Side-chain preferences of a minibinder against an archaeal V-type ATPase subunit F

The starting design is an 82-residue, three-helix minibinder modelled against subunit F of an archaeal V-type H+-transporting ATPase. Its first helix lies across the target's strands and neighbouring helices, its second meets the N-terminal region, and its third rests against the C-terminal helix and tail. All structures here are predictions, and effects on binding are computed from them rather than measured.

Target sequence: MMKICVLGREEFCTGFRLAGITKVQEVQDQPDFSILHDPEVGILILDEDVFLELPEYRRFELENMVMPTIVVLSTRDSQENLRKMIIQSIGVDLWEKN

Starting binder sequence: DDEIVQALFLLVEVAIKALLKAYKKKKNYRRVFELVDEILEIVEEKEEEFEDEDPELVDELREGIDMVEFVLDFVREAEEKQ

The two are predicted to dock like this:
């Protein structure tokens, strides 16, 4: 079964552990990117604080990876901004679609 | 606002972004669909735990879940028509 994994600072990681995500790696200095080669990892949730400290070539590499699917996050986005992102990506208004 | 609440909303964002990334790349659909279903289960289970404590939070989480479900249905249909 594919897994959801988290890589981030302590505060970022704590909430995901409490939500029930078991594969959580806390990063203090350098992340251990061996997790990118784990065939059980399907989605990697990456703390933006960790991501922004990476060299540019690494950030570009991560942004273009397909397996695992890497999602970089910081603080939660507003519902309005998420709706805008969806509309821009798929061209469909969520609230007027029938 | 505590760490678990923030993580639940971040999981909603993860689900949406993972679906949109699979849609853009036209790859990895099945694995993403399975993981998004798992995310929805996690968020819904924790939503039930907050039901009596913070109904405003529960309403906001349900809006997020509805967005995820809409995007999931859209991307599933798009993948089937490929």
């Amino acid at each position: 079964m594919m897994k959801i994994c988290v890589l981030g600072r302590e505060e970022f990681c704590t909430g995901f552990r409490l939500a029930g995500i078991t594969k959580v790696q806390e990063v203090q200095d350098q992340p251990d990117f061996s997790i990118l080669h784990d065939p059980e990892v399907g989605i990697l949730i990456l703390d933006e604080d960790v991501f922004l400290e990476l060299p540019e070539y690494r950030r570009f590499e991560l942004e273009n990876m397909v397996m695992p699917t890497i999602v970089v996050l910081s603080t939660r986005d507003s519902q309005e901004n998420l709706r805008k992102m969806i509309i821009q990506s798929i061209g469909v208004d969520l609230w007027e679609k029938n | 606002d505590d760490e678990i609440v923030q993580a639940l909303f971040l999981l909603v964002e993860v689900a949406i972004k993972a679906l949109l990334k699979a849609y853009k790349k036209k790859k990895n659909y099945r694995r993403v669909f399975e993981l998004v279903d798992e995310i929805l289960e996690i968020v819904e289970e924790k939503e039930e735990e907050f039901e009596d404590e913070d109904p405003e939070l529960v309403d906001e989480l349900r809006e997020g879940i509805d967005m995820v479900e809409f995007v999931l249905d859209f991307v599933r249909e798009a993948e089937e028509k490929q």

Residues belong to the binder unless assigned to the target. The starting design serves as the current lead until a mutant improves on it.

The first mutant is I4W/K17W, in helix 1, where I4 touches target L18 and A19, and K17 touches target V71 and M85. Predicted binding is reduced. W4 loses target A19, while W17 adds target L82. One or both rings may be too bulky, as several other helix 1 contacts disappear.

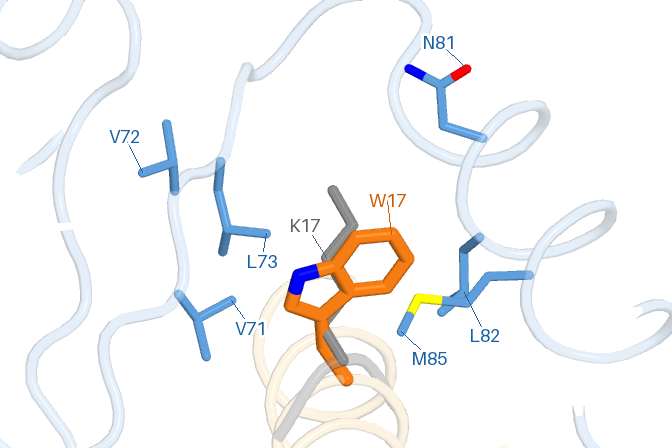
K17W beside target V71, L82 and M85, with the old side chain gray, the new one orange and target residues blue. Throughout, dashed lines are the polar contacts of just the one model drawn; the text counts only contacts that most of the models share.

E13V/E38M replaces two glutamates: E13 meets target R76 and L82 and hydrogen-bonds to the backbone of the like-charged target D77, while E38 touches target I4. The pair is predicted to weaken binding. M38 keeps its partner, but V13 loses the hydrogen bond and target R76, which may outweigh any relief of repulsion.

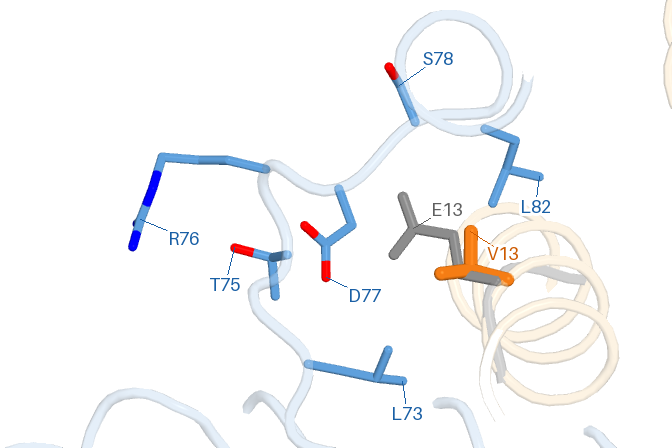
E13V among target L73, R76, D77 and L82.

In A7M/E38D, the original alanine sits against target G15 and F16, and the glutamate against target I4. Predicted binding is greatly reduced. M7 extends to target A19, and the shorter D38 loses target I4. Methionine probably crowds a close approach between helices, though either mutation could contribute.

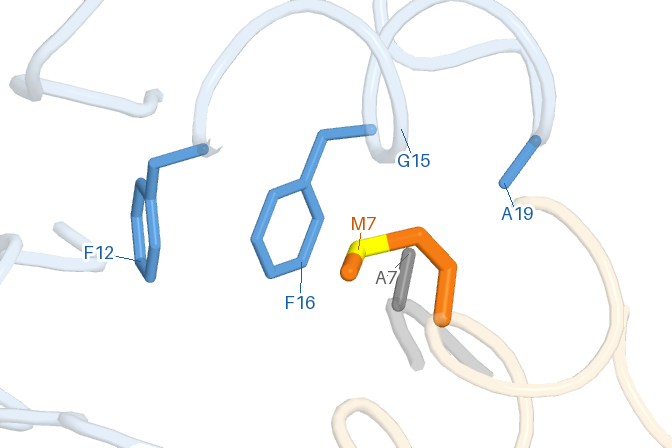
A7M facing target G15, F16 and A19.

L20F/K27E alters a leucine lying on target M85, I86 and S89, and a loop lysine beside target V66. Predicted binding is essentially unchanged. E27 keeps its neighbour, and F20 gains target I90 as Y23 loses it, suggesting an even trade.

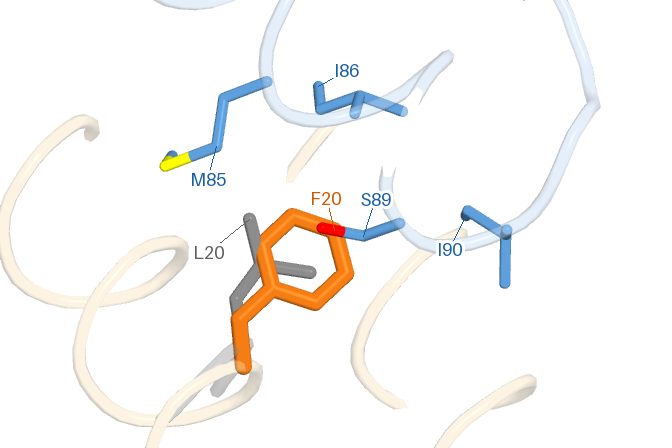
L20F along target M85, I86, S89 and I90.

I4L/E34D changes the isoleucine next to target L18 and A19, and a helix 2 glutamate with no consistent partner. Predicted binding is improved, and this mutant becomes the current lead. L4 touches the same residues and D34 gains none, so the contacts do not explain the result.

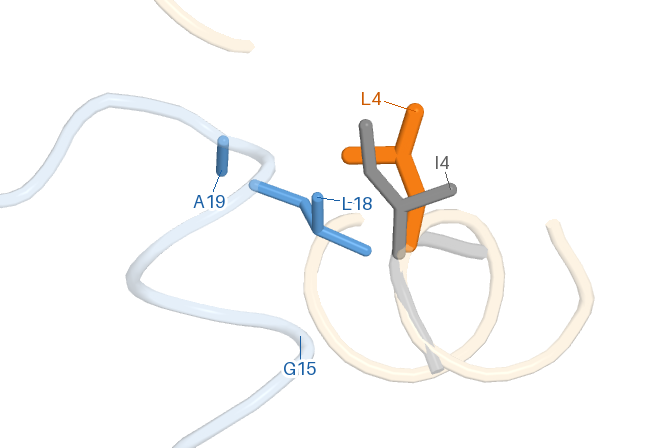
I4L near target G15, L18 and A19.

L10Y replaces a helix 1 leucine surrounded by target F16, L73, T75 and R76. It makes little difference to predicted binding. The tyrosine reaches target F12 and hydrogen-bonds to the backbone of target S74, gains perhaps offset by the cost of burying its hydroxyl.

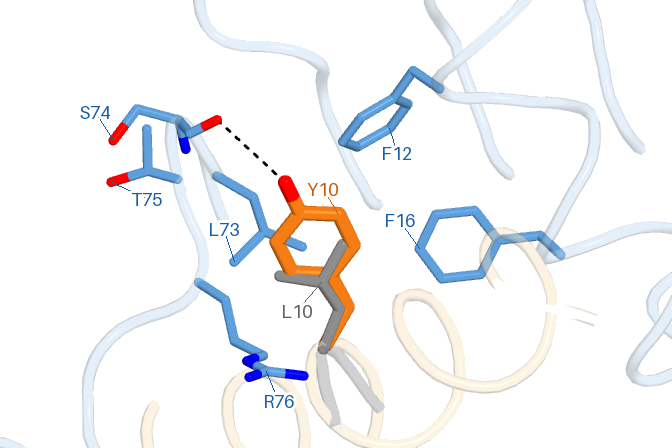
L10Y with target F12, F16, L73 and S74.

A7E/I42P changes the alanine facing target G15 and F16, and a helix 2 isoleucine touching target A19. This combination is predicted to weaken binding sharply. E7 hydrogen-bonds to the backbone of target F16, while P42 only grazes target A19. A confined charge and a helix-disrupting proline are both plausible causes.

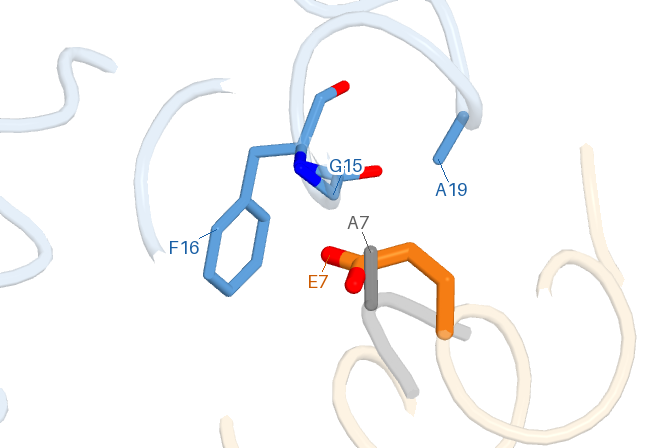
A7E opposite target G15, F16 and A19.

K21I removes a helix 1 lysine that hydrogen-bonds to the backbone of target I70. Predicted binding holds steady. The isoleucine rests against target T69, and K25 bonds to the backbone of target M65, which together may compensate.

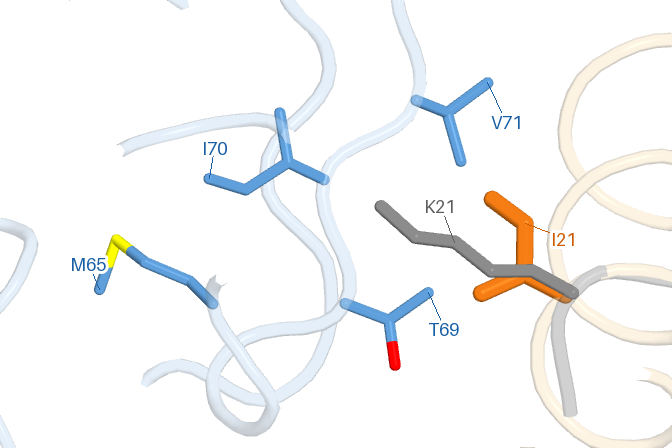
K21I beside target M65, T69 and I70.

Y23F takes the hydroxyl off a ring that leans on target I90. Predicted binding is unchanged. Phenylalanine preserves the contact, suggesting that the hydroxyl contributes little.

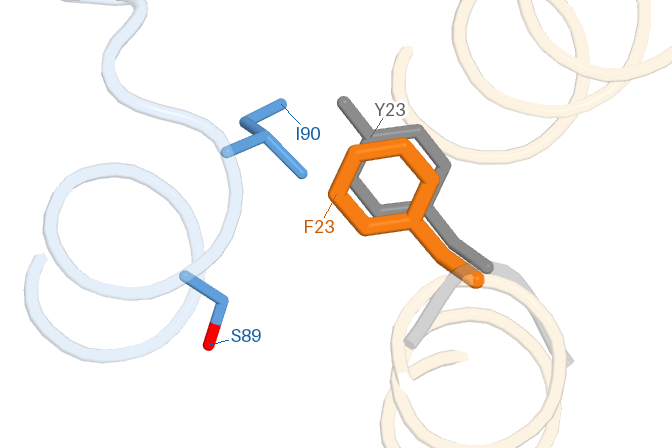
Y23F next to target S89 and I90.

N28Y/F74I replaces a loop asparagine bonded to the backbone of target V66, and a helix 3 ring touching target I90 and V92. There is no appreciable change in predicted binding. Y28 trades the hydrogen bond for contact with target M67, while I74 retains only target I90, so gains and losses may cancel.

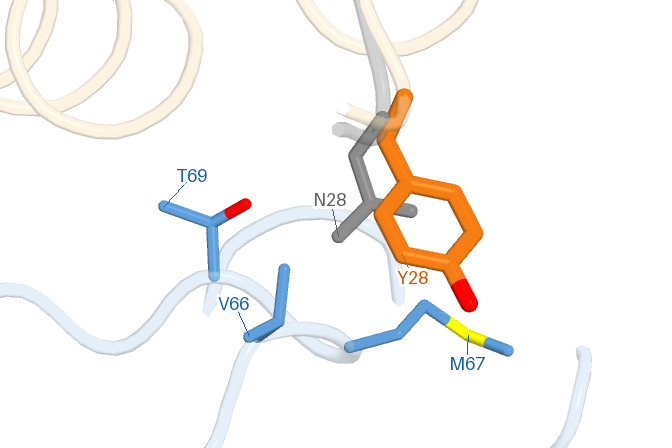
N28Y near target V66, M67 and T69.

K46L changes a helix 2 lysine adjoining target A19. Predicted binding stays level. Leucine makes the same contact, so the charge appears dispensable.

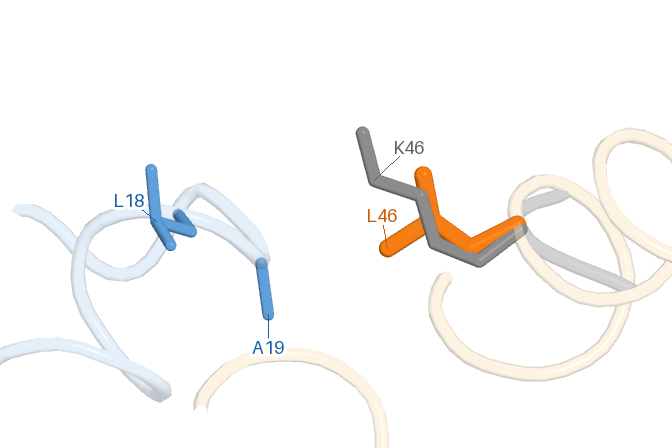
K46L beside target L18 and A19.

In E3A/K25R, the original glutamate touches target T14, and the lysine only brushes target E63, N64 and V66. Predicted binding is about the same. A3 largely withdraws, whereas R25 meets target V66 and hydrogen-bonds to the backbones of target E63 and M65. These bonds may merely replace bonds to water, or balance the loss at position 3.

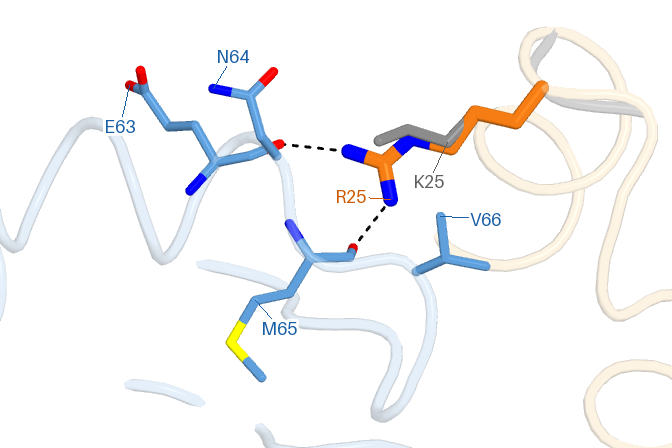
K25R alongside target E63, M65 and V66.

K25Q/V32I alters that same loosely engaged lysine and a helix 2 valine that scarcely reaches target T69. The pair is predicted to strengthen binding and joins I4L/E34D in the current lead. Q25 settles against target V66, and I32 against target I43 and T69. Isoleucine's extra carbon plausibly fills a hydrophobic gap, although neither mutation is tested alone.

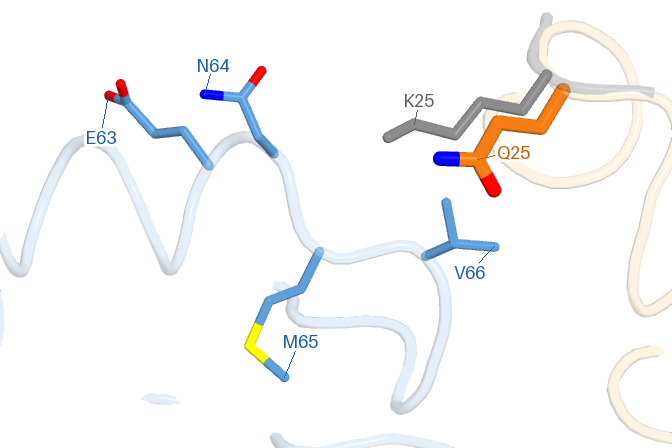
K25Q alongside target N64, M65 and V66.

L35F/E63Q changes a leucine nestled among target M2, K3, I4, G42 and I43, and a helix 3 glutamate grazing target Q79. Predicted binding is reduced. Both positions keep their neighbours, but F9 and L10 lose target R76. The larger ring may shift the binder, though the lost charge could also matter.

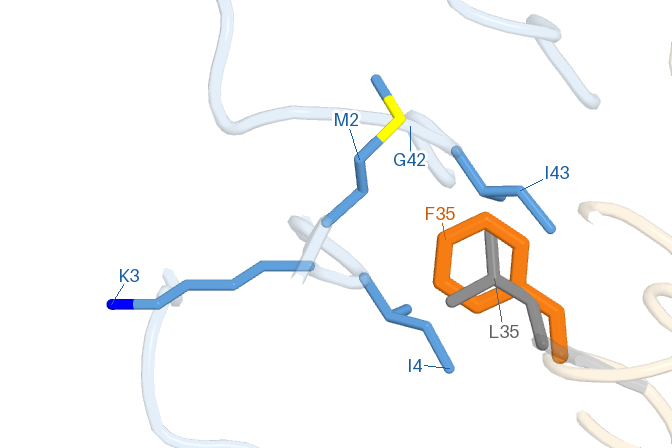
L35F among target M2, I4, G42 and I43.

M67R replaces a helix 3 methionine touching target Q79, L82, R83, I86, L94 and W95. Predicted binding improves, and the mutation is carried into the current lead. Arginine keeps only target L94 and W95, but hydrogen-bonds to the backbone of the former. A long chain with a positive tip probably suits this tail, which offers both nonpolar surface and backbone carbonyls.

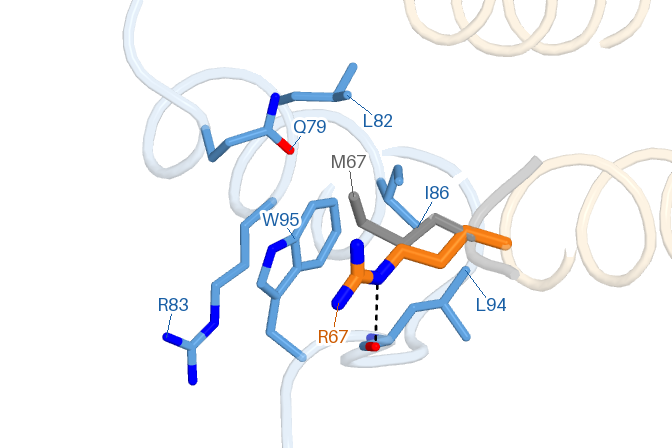
M67R with target R83, I86, L94 and W95.

A7S/V14H changes the alanine against target G15 and F16, and a valine seated on target I45, V71 and L73. Predicted binding falls steeply. S7 and H14 hydrogen-bond to the backbones of target G15 and L44, respectively. Those bonds probably fail to repay the burial of polar groups in a hydrophobic site, but the two effects cannot be separated.

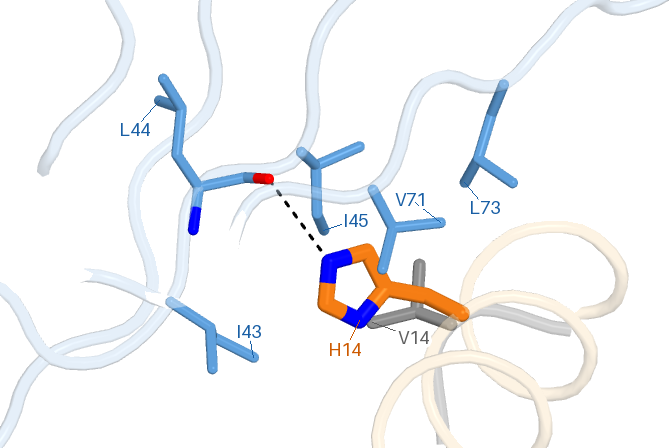
V14H over target L44, I45, V71 and L73.

R31E/R67K replaces two arginines. R31 touches target M2, G42 and M67 and bonds to the backbone of target V66, while R67 holds target L94 and W95. Predicted binding is little altered. E31 retains only target M2, and K67 keeps both partners without the hydrogen bond. That bond may therefore be inessential, although new contacts elsewhere could mask its loss.

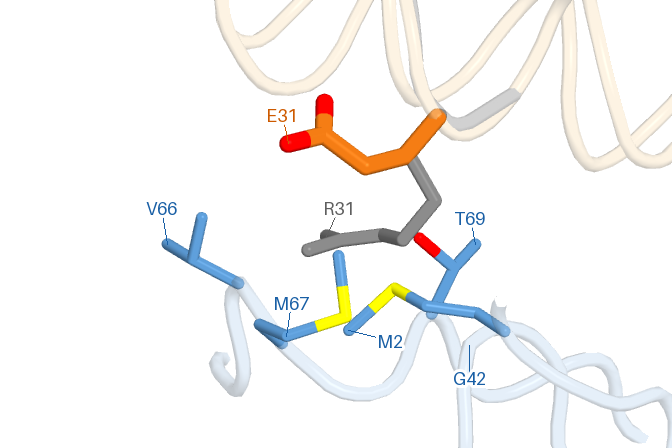
R31E near target M2, G42, V66 and M67.

V71T changes a helix 3 valine in marginal contact with target I90 and L94. Predicted binding is unaffected. Threonine just brushes target L94, so this position seems peripheral enough to accept a hydroxyl.

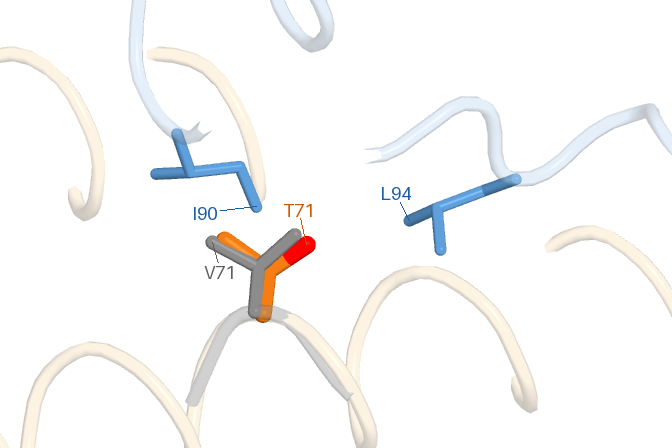
V71T near target I90 and L94.

F74M replaces the helix 3 ring resting on target I90. It leaves predicted binding much as it was. Methionine maintains the contact, suggesting, as isoleucine does, that a nonaromatic hydrophobic side chain suffices.

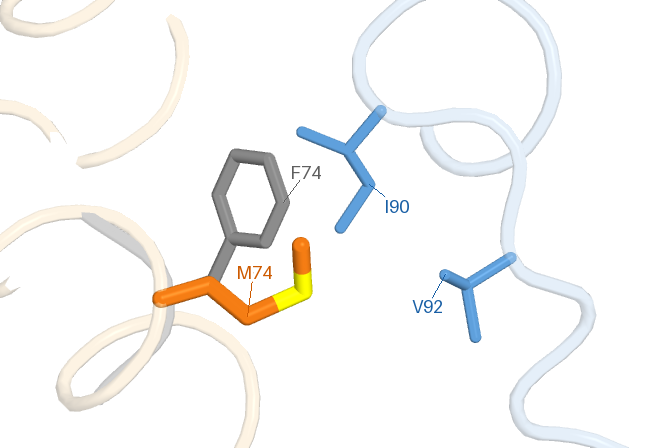
F74M beside target I90 and V92.

The best design overall is I4L/K25Q/V32I/E34D/M67R. Its predicted binding is greatly improved over the start, and its interface is modelled with confidence.

Final binder sequence: DDELVQALFLLVEVAIKALLKAYKQKKNYRRIFDLVDEILEIVEEKEEEFEDEDPELVDELREGIDRVEFVLDFVREAEEKQ

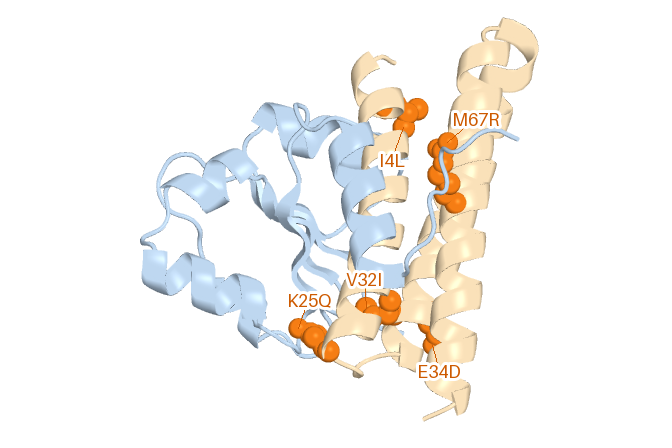
The final complex, with the target pale blue, the binder pale orange and side chains that differ from the start as orange spheres.

Against this target, the predictions favor a closely fitted, nonpolar face on helix 1: leucine at position 4 beside target L18 and A19, alanine at 7 against target G15 and F16, and valine at 14 on target I45, V71 and L73. L10 and L11 cover target F16, while I16 and L20 meet the target's C-terminal helix. Around this core they favor glutamine at 25 together with isoleucine at 32, leucine at 35, and a long, positive side chain at 67 against target L94 and W95, where arginine gives the only gain traced to a single mutation. Positions 10, 21, 23, 46, 71 and 74 each tolerate a substitution without predicted benefit.

The predictions disfavor larger or polar residues at 7, histidine at 14, proline at 42, tryptophans at 4 and 17, phenylalanine at 35, and replacing the glutamates at 13 and 38, although each warning rests on paired mutations. Added hydrogen bonds do not reliably improve predicted binding, and they appear to be a poor substitute for a snug hydrophobic fit.